The target is a bacterial lipoyl-binding domain-containing protein.

Target sequence: MSGDGRVKAPIPGIVTQIFVQVGDAVTLGQPLLILEAMKMENQIRAPRDGTLASVNVSAGEGVTLGQLLVELA

Starting antibody Fv, with the heavy and light chains each numbered sequentially: VH: QVQLQQSGSEMARPGASVKLPCKASGDDFDDDDIHWVKQRHGHGPEWIGNIDTGTGTANYAEKFKNKVTLTVDRSSRTVYMHLSRLTSEDSAVYYCTRFDHNTGLDYWGQGTSLTVSS VL: DILMTQTPLSLPVSLGDQASISCRSSQNLIFSNGEILLEWYLQRPGQSPKLLIYKASNRASGVPDRFSGSGSGTDFTLKISRVEAEDLGIYYCFQTLQLPLTFGGGTKLEIK

Predicted structure:
Amino acid sequence: MSGDGRVKAPIPGIVTQIFVQVGDAVTLGQPLLILEAMKMENQIRAPRDGTLASVNVSAGEGVTLGQLLVELA
Amino acid sequence: QVQLQQSGSEMARPGASVKLPCKASGDDFDDDDIHWVKQRHGHGPEWIGNIDTGTGTANYAEKFKNKVTLTVDRSSRTVYMHLSRLTSEDSAVYYCTRFDHNTGLDYWGQGTSLTVSS
Amino acid sequence: DILMTQTPLSLPVSLGDQASISCRSSQNLIFSNGEILLEWYLQRPGQSPKLLIYKASNRASGVPDRFSGSGSGTDFTLKISRVEAEDLGIYYCFQTLQLPLTFGGGTKLEIK
């Protein structure tokens, strides 16, 4: 069941900080990155336990609704 | 190609709850972004919220967050919109639609007509 | 919330006419990546809405080339070069820059 590891932007915003890199082990609810929208910081959290398979964004990058941010293996 | 199947008509009494299905057919259900839109007769559409069918993550417009809950049943490939504490103002057509992050709301269900009456 | 204002509310035409529909947003719809987060939808009588234009100027798959979108910032236009019967209905603009996502109030394209 791999579709639940594709973490997408829930709102448009700017990625301001990324806490993880490929290969990191993460747990359910662990903060992965900060997405700033409307001057508010939104923590994007792991939807399950897993290992980071990819980081598809960079700090400073603008993302639109539904854009892929990271993938868990 | 995604197809979204909705029930045609639903009837409910004031104060009750209803659960509106949106059944997806197509390849990418496990990674879809399903949005819901309300349209009262004679009015324009109004965005309610969305749900990611892979992660179960949902967003709601502020005016609907205490009225609506979105859920996904992956085994039946169905998204549900739960409406609670119904009033006559909830009488409307409700559309489910798929959002593609590059192109927008590209596939729409046929809509469910909800009538709330005593 | 981003307010989307459409003009005119009703646009009577003859078949074969050119039609032009305006949408104005209360906020700039150019996102930080340069994309314009504005879409156009047609709702024919008794039907669900249908995507016509995305990112202000791109036609969705299967949409005839008589439809064109233009504009940037806060001012947008949908043009239909030669109106056909299947083009009649209500046109909505829609923004995806900011939650809640919002539609315009609609422009009804109808026969004179």

All structures and binding outcomes described here come from computational prediction, and none has been measured.

## Round 1: heavy 55

What does heavy Thr55Ile do in CDR-H2?

Predicted affinity increases. Threonine rests against the target's Asp4 and Pro47, and isoleucine keeps both partners. The gain may come from offering more nonpolar surface to the proline ring while retaining a branched shape. This design becomes the current lead.

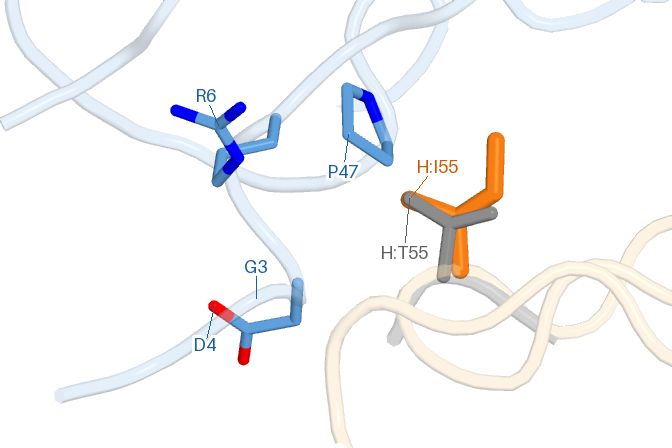
Heavy Thr55Ile near target Asp4 and Pro47, with the old side chain in gray, the new one in orange and target residues in blue. Throughout, dashed lines are the polar contacts of just the one model drawn; a bond that most other predictions lack is treated as absent in the text.

## Round 2: light 37 and 97

How does the design fare with light Leu37Asp and Leu97Asp together?

Computed binding goes down sharply. In the current lead, light Leu37 lies against target Thr64, while light Leu97 only grazes target Pro12. With both aspartates, the antibody cannot be placed reliably on the target. Putting charge into a nonpolar contact is a plausible cost, but this round cannot separate the two edits. The pair is dropped.

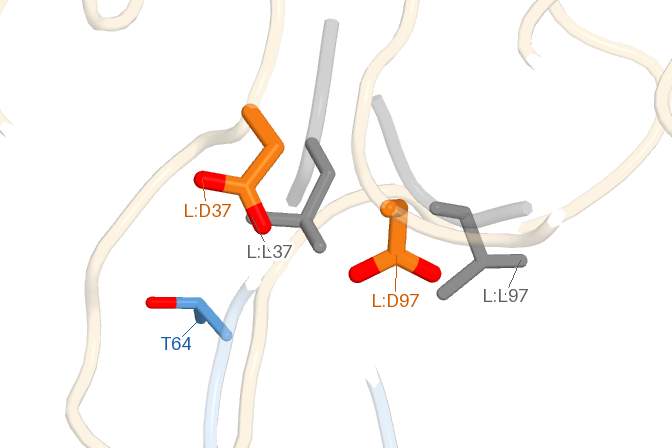
Light Leu37Asp and Leu97Asp, shown with target Thr64.

## Round 3: light 37

What about a single edit in CDR-L1, light Leu37His?

It is predicted to be very damaging and is not kept. Histidine still sits against target Thr64, as leucine does, so the contacts alone do not explain the loss. A flat, polar ring may suit this spot less well than an aliphatic side chain.

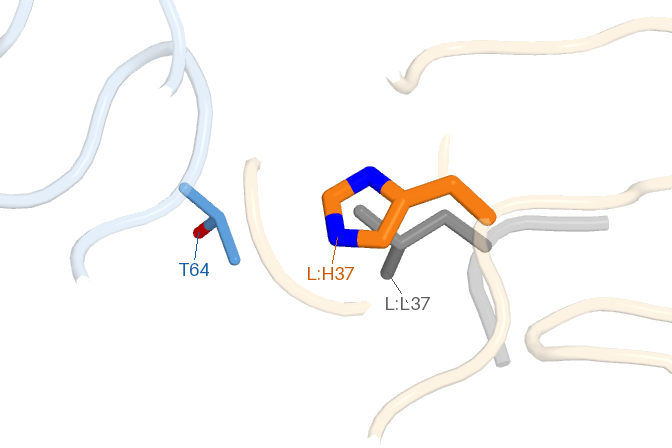
Light Leu37His beside target Thr64.

## Round 4: heavy 32 and 59

What follows from combining heavy Asp32Leu and Asn59Val?

The modelled interface improves. Heavy position 32 hardly reaches target Lys8 with either side chain. Heavy Asn59 hydrogen-bonds to the backbone of target Pro10, whereas valine only brushes that residue. Nearby, heavy Asp33 gains a salt bridge to target Lys8, and the backbone of heavy Asp31 loses its hydrogen bond to the same lysine. The new charge pair may outweigh the lost bonds, though neither edit can be credited alone. Both are carried forward.

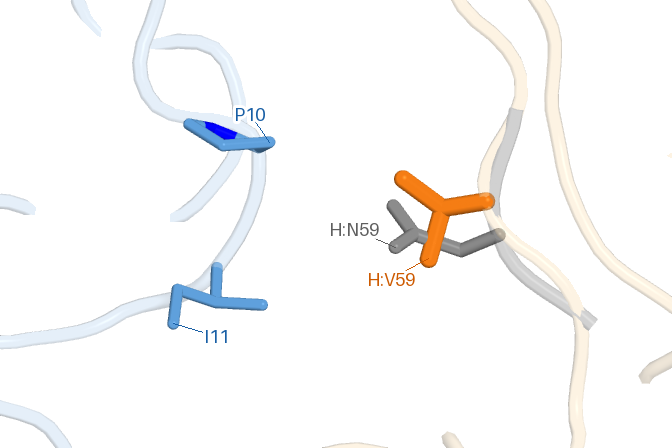
Heavy Asn59Val with target Pro10 and Ile11.

## Round 5: heavy 31

What happens when heavy Asp31Lys reverses a charge in CDR-H1?

The edit is predicted to boost binding and joins the current lead. Aspartate forms salt bridges with target Arg6 and Lys8. Lysine gives up both, but stays against Arg6 and hydrogen-bonds to the backbone of target Met1. Its neighbor, heavy Asp30, also settles onto target Gly3 and bonds to its backbone. With heavy Asp33 and Asp52 already pairing with target Lys8, a hold on the target's N-terminal end may be worth more than another acid.

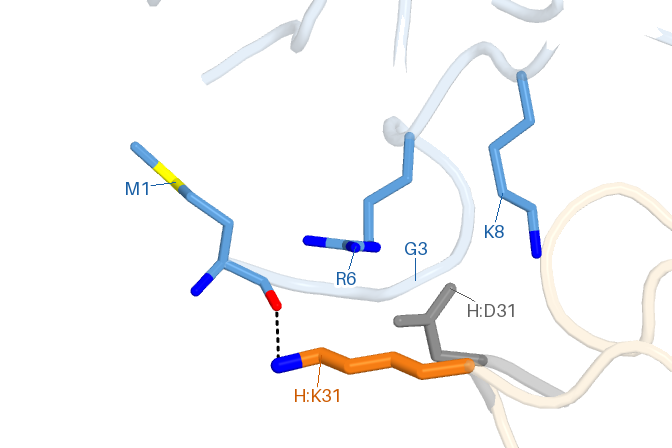
Heavy Asp31Lys among target Met1, Gly3, Arg6 and Lys8.

## Round 6: light 99 and 101

How do light Leu99Met and Leu101Pro, both in CDR-L3, affect the design?

Predicted affinity decreases, so both leucines stay. Light Leu99 contacts target Ile11, and methionine extends that to Pro12 and Leu65. Meanwhile, proline largely gives up the contact that light Leu101 makes with target Leu65, and it could also constrain the loop. Either edit may be responsible.

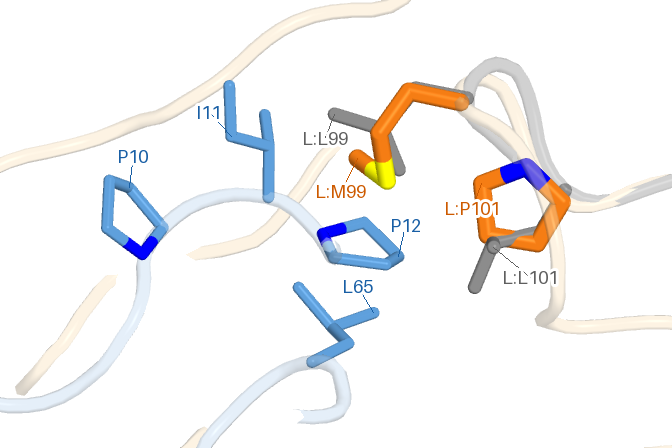
Light Leu99Met and Leu101Pro with target Pro10, Ile11, Pro12 and Leu65.

## Round 7: heavy 55 and 101

What is the effect of heavy Ile55Leu alongside heavy His101Lys?

The modelled interface deteriorates badly. In the current lead, heavy Ile55 touches target Asp4, Val7 and Pro47, while heavy His101 hydrogen-bonds to target Thr64 and lies against Gly66 and Gln67. The edited antibody has no dependable binding position. A flexible lysine may be unable to replace the ring's combination of bonding and packing, but the altered branching at heavy 55 could also matter. Neither edit is retained.

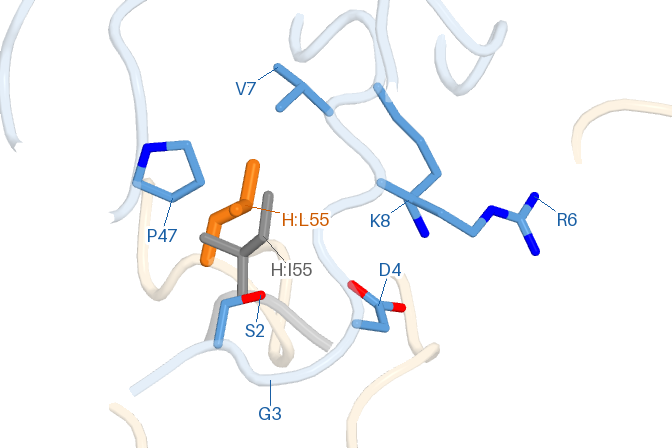
Heavy Ile55Leu with nearby target residues, including Asp4, Val7 and Pro47.

## Round 8: heavy 54

What comes of adding a side chain with heavy Gly54Leu?

Computed binding goes down steeply, and glycine stays. Glycine only skims target Gly3 and Asp4, whereas leucine presses on Asp4. Elsewhere, the backbone of heavy Lys31 gains a hydrogen bond to target Lys8, and light Leu99 reaches target Pro12. However, heavy Asp30 loses its hold on target Gly3, and heavy Lys31 its bond to target Met1. The added bulk seems to dislodge the target's N-terminal end.

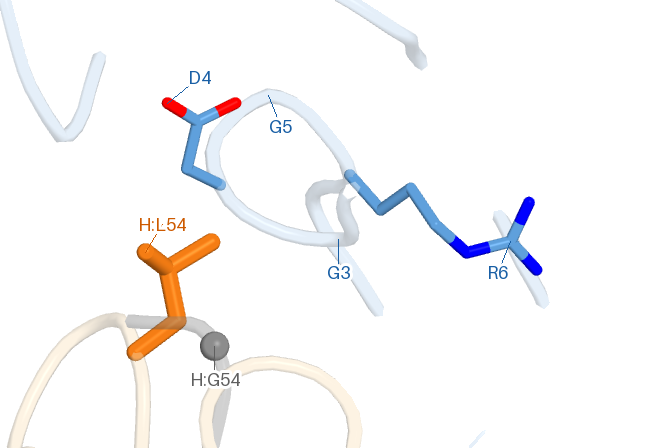
Heavy Gly54Leu next to target Gly3, Asp4, Gly5 and Arg6.

## Round 9: light 99

How does an aromatic edit, light Leu99Phe, turn out?

It is predicted to diminish binding and is set aside. Phenylalanine keeps leucine's contact with target Ile11 and adds Pro10 and Leu65. No lost contact accounts for the result, though a rigid ring may fit this nonpolar patch less comfortably even as it touches more of it.

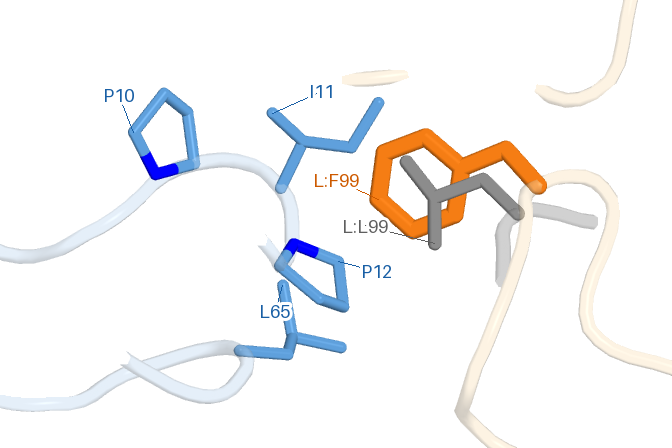
Light Leu99Phe with target Pro10, Ile11, Pro12 and Leu65.

## Round 10: heavy 30 and 55

Where do heavy Asp30Thr and Ile55Lys take the design?

Predicted affinity decreases. Threonine preserves the hydrogen bond from heavy 30 to the backbone of target Gly3, but no longer nestles against that residue. Lysine at heavy 55 keeps target Pro47 while losing Asp4 and Val7, and heavy Lys31 loses its bond to target Met1. Together the edits appear to loosen the grip near the target's N-terminus, and the current lead stands.

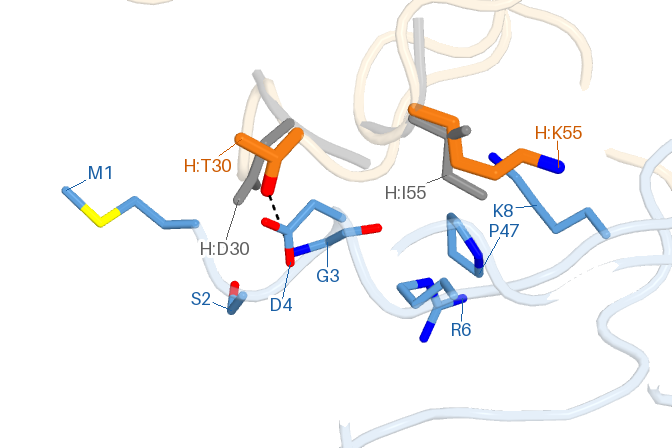
Heavy Asp30Thr and Ile55Lys with target residues including Met1, Gly3, Asp4 and Pro47.

## Round 11: heavy 33

What does lengthening an acid, as in heavy Asp33Glu, do?

Computed binding goes down, so aspartate remains. It forms a salt bridge with target Lys8, whereas glutamate makes only glancing contact with Lys8, Leu65 and Gly66. Heavy Ile55 also slips off target Asp4. Since the charge is unchanged, the extra methylene probably puts the carboxylate out of position.

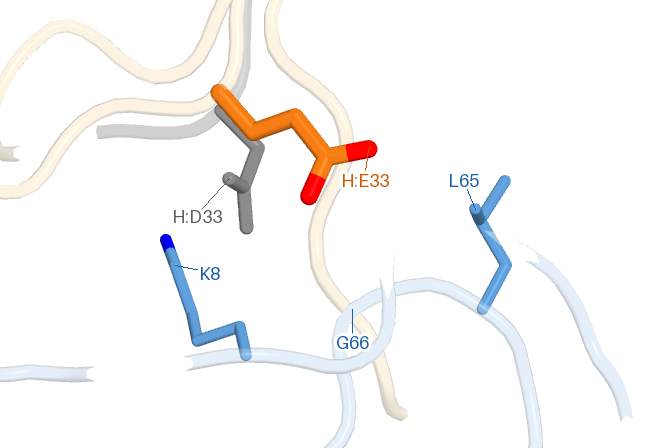
Heavy Asp33Glu near target Lys8, Leu65 and Gly66.

## Round 12: heavy 54

How does the design respond to heavy Gly54Lys?

Predicted affinity decreases greatly, and the edit is discarded. Like glycine, lysine scarcely meets target Gly3 and Asp4, and it forms no salt bridge with the acid. As with leucine here, heavy Asp30 lets go of target Gly3 and heavy Lys31 loses its bond to target Met1. The same losses from two unlike side chains suggest a need for glycine's small size or backbone freedom.

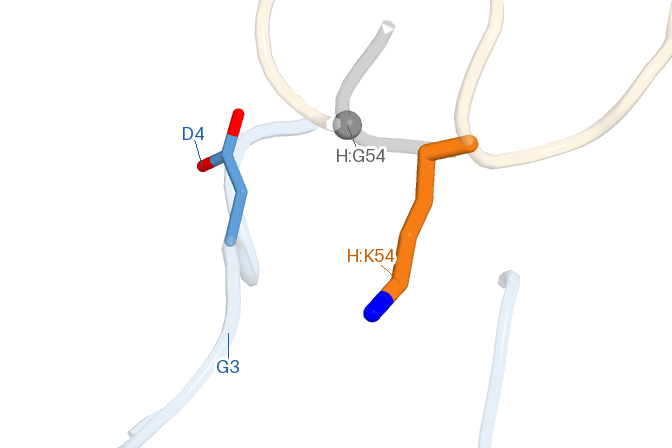
Heavy Gly54Lys beside target Gly3 and Asp4.

## Round 13: heavy 99

What does heavy Phe99Ile change in CDR-H3?

The modelled interface deteriorates markedly. Phenylalanine leans on target Leu65, but isoleucine finds no consistent partner on the target. The backbone of heavy His101 gains a hydrogen bond to target Thr64, apparently too little to compensate. Being hydrophobic seems insufficient without the ring's reach, and phenylalanine is kept.

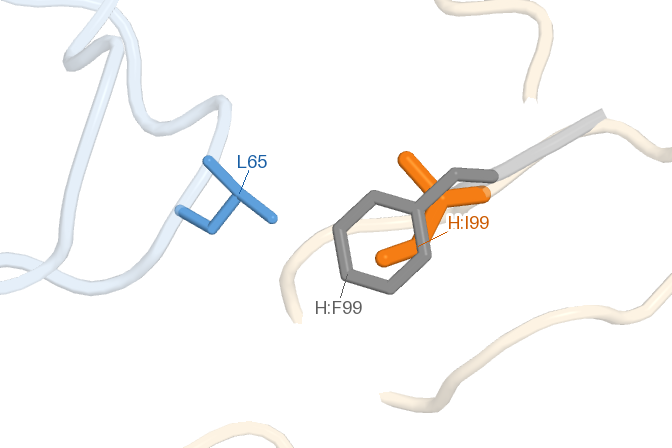
Heavy Phe99Ile with target Leu65.

## Round 14: light 97

What is the result of light Leu97Met?

The edit is predicted to be tolerated, with computed binding about level. Both side chains sit at the fringe of target Pro12, so exchanging one nonpolar residue for another probably alters little. The current lead keeps leucine.

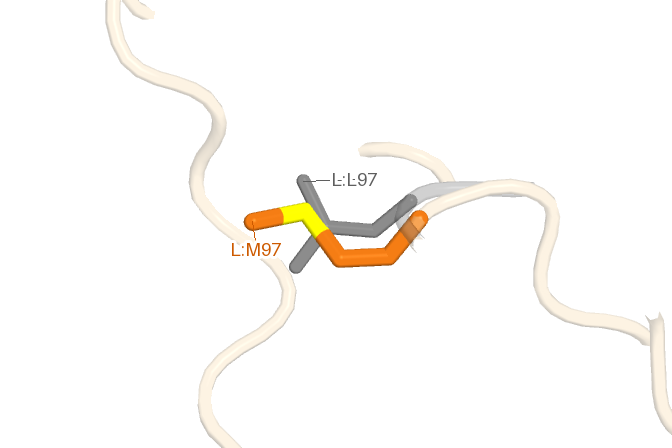
Light Leu97Met, with no target residue near enough to be drawn.

## Round 15: light 99

How does light Leu99Trp play out?

Computed binding goes down by a wide margin. Tryptophan retains leucine's contact with target Ile11 and adds Met38, and the antibody shifts on the target. Heavy His35 now meets target Leu65, and heavy Val59 meets Pro10 and Ile11. In exchange, heavy Asp30 loses its bond to target Gly3, and heavy Lys31 parts from Met1 and Arg6. The large ring seems to lever CDR-H1 away from its partners. Leucine stays.

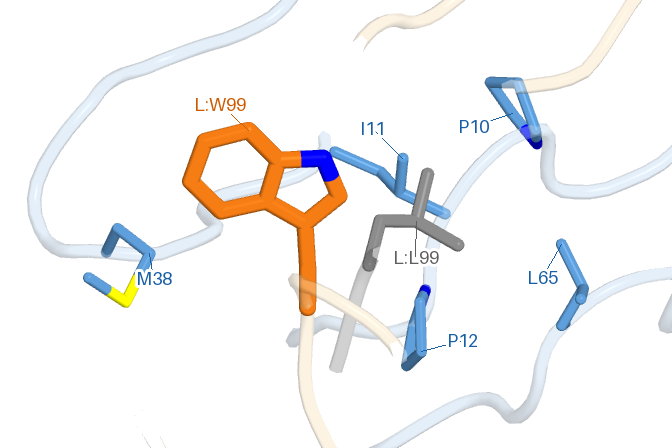
Light Leu99Trp among target Pro10, Ile11, Pro12, Met38 and Leu65.

## Round 16: heavy 52 and light 37

What happens with one edit on each chain, heavy Asp52Gly and light Leu37Val?

The pair is predicted to be highly damaging and is not adopted. Beforehand, heavy Asp52 forms a salt bridge with target Lys8, and light Leu37 rests on target Thr64. Afterward, no trustworthy arrangement of the complex emerges. Glycine removes the charge and valine shortens the reach, but how much each costs is unresolved.

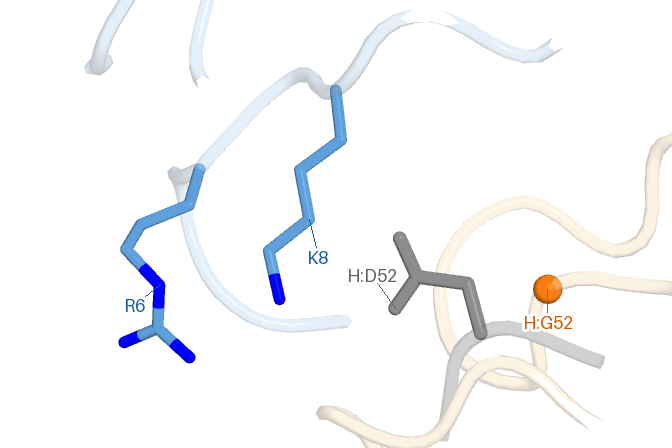
Heavy Asp52Gly with target Arg6 and Lys8.

## Round 17: heavy 99 and light 101

What if heavy Phe99Ile comes with light Leu101Asn?

Predicted affinity decreases drastically, leaving the current lead unchanged. The two original side chains converge on target Leu65 from opposite chains, and without them the antibody's placement becomes uncertain. Heavy Phe99Ile causes a large predicted loss by itself, so the share owed to the polar asparagine is unknown.

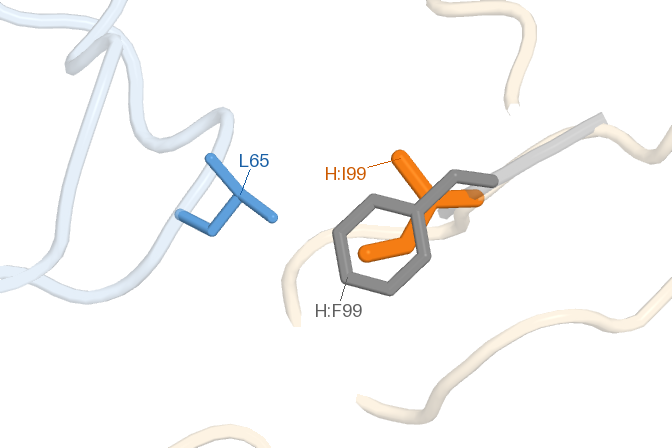
Heavy Phe99Ile shown beside target Leu65.

## Round 18: light 32 and 97

How does the design do with light Ser32His and Leu97Asp?

The combination is predicted to be advantageous, and both edits are kept. Serine only just reaches target Ile14 and Gly62, whereas histidine lies against Ile14. Light position 97 remains at the edge of target Pro12, while light Leu99 gains contact with that proline. The histidine contact is a plausible source of the gain, though it is not tested alone. The result also suggests that light Leu37Asp is the more harmful edit in round 2.

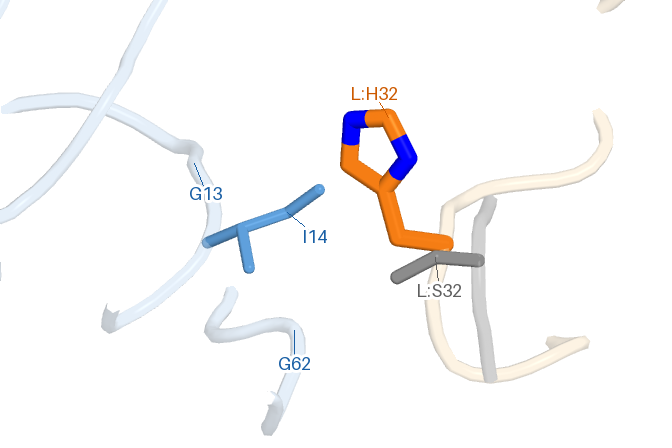
Light Ser32His near target Gly13, Ile14 and Gly62.

## The resulting design

Which design comes out best overall?

It is the one from round 18, carrying heavy Asp31Lys, Asp32Leu, Thr55Ile and Asn59Val with light Ser32His and Leu97Asp. Its computed binding is far above that of the starting antibody, and its interface is predicted with confidence.

Final sequence: VH: QVQLQQSGSEMARPGASVKLPCKASGDDFDKLDIHWVKQRHGHGPEWIGNIDTGIGTAVYAEKFKNKVTLTVDRSSRTVYMHLSRLTSEDSAVYYCTRFDHNTGLDYWGQGTSLTVSS VL: DILMTQTPLSLPVSLGDQASISCRSSQNLIFHNGEILLEWYLQRPGQSPKLLIYKASNRASGVPDRFSGSGSGTDFTLKISRVEAEDLGIYYCFQTDQLPLTFGGGTKLEIK

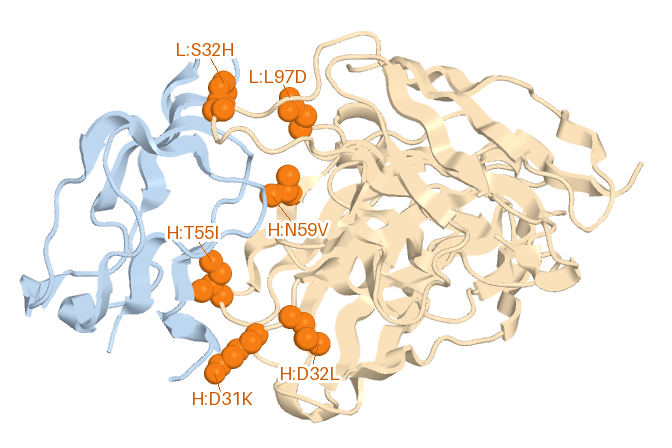
The whole final complex, with the target in pale blue, the binder in pale orange and side chains that differ from the start as orange spheres.

## Design lessons

What does this target want from a binder?

The predictions favor closely fitted, mostly nonpolar side chains around target Thr64 and Leu65. Aromatic heavy Phe99 and aliphatic light Leu101 share Leu65, while light Leu37 rests on Thr64 and heavy His101 hydrogen-bonds to it. Light Phe31, which is never edited, spans target Pro12, Gly13 and Gly62 through Thr64. Alongside, heavy Val59 meets target Pro10 in the final model, light Leu99 covers Ile11 and Pro12, and light His32 reaches Ile14.

On the polar side, they favor short acids at heavy 33 and 52 to pair with target Lys8. Heavy Asp30 and Lys31 supply hydrogen bonds to the target's N-terminal backbone, and nonpolar heavy Ile55 lies against target Asp4 and Pro47.

The models argue against adding a large side chain at heavy 54, lengthening the acid at heavy 33, trading the ring at heavy 99 for isoleucine, or making light 37 polar. Peripheral light 97 appears more forgiving. At light 99, larger residues touch more of the target yet lower predicted affinity, so the predictions favor leucine's modest size over extra bulk.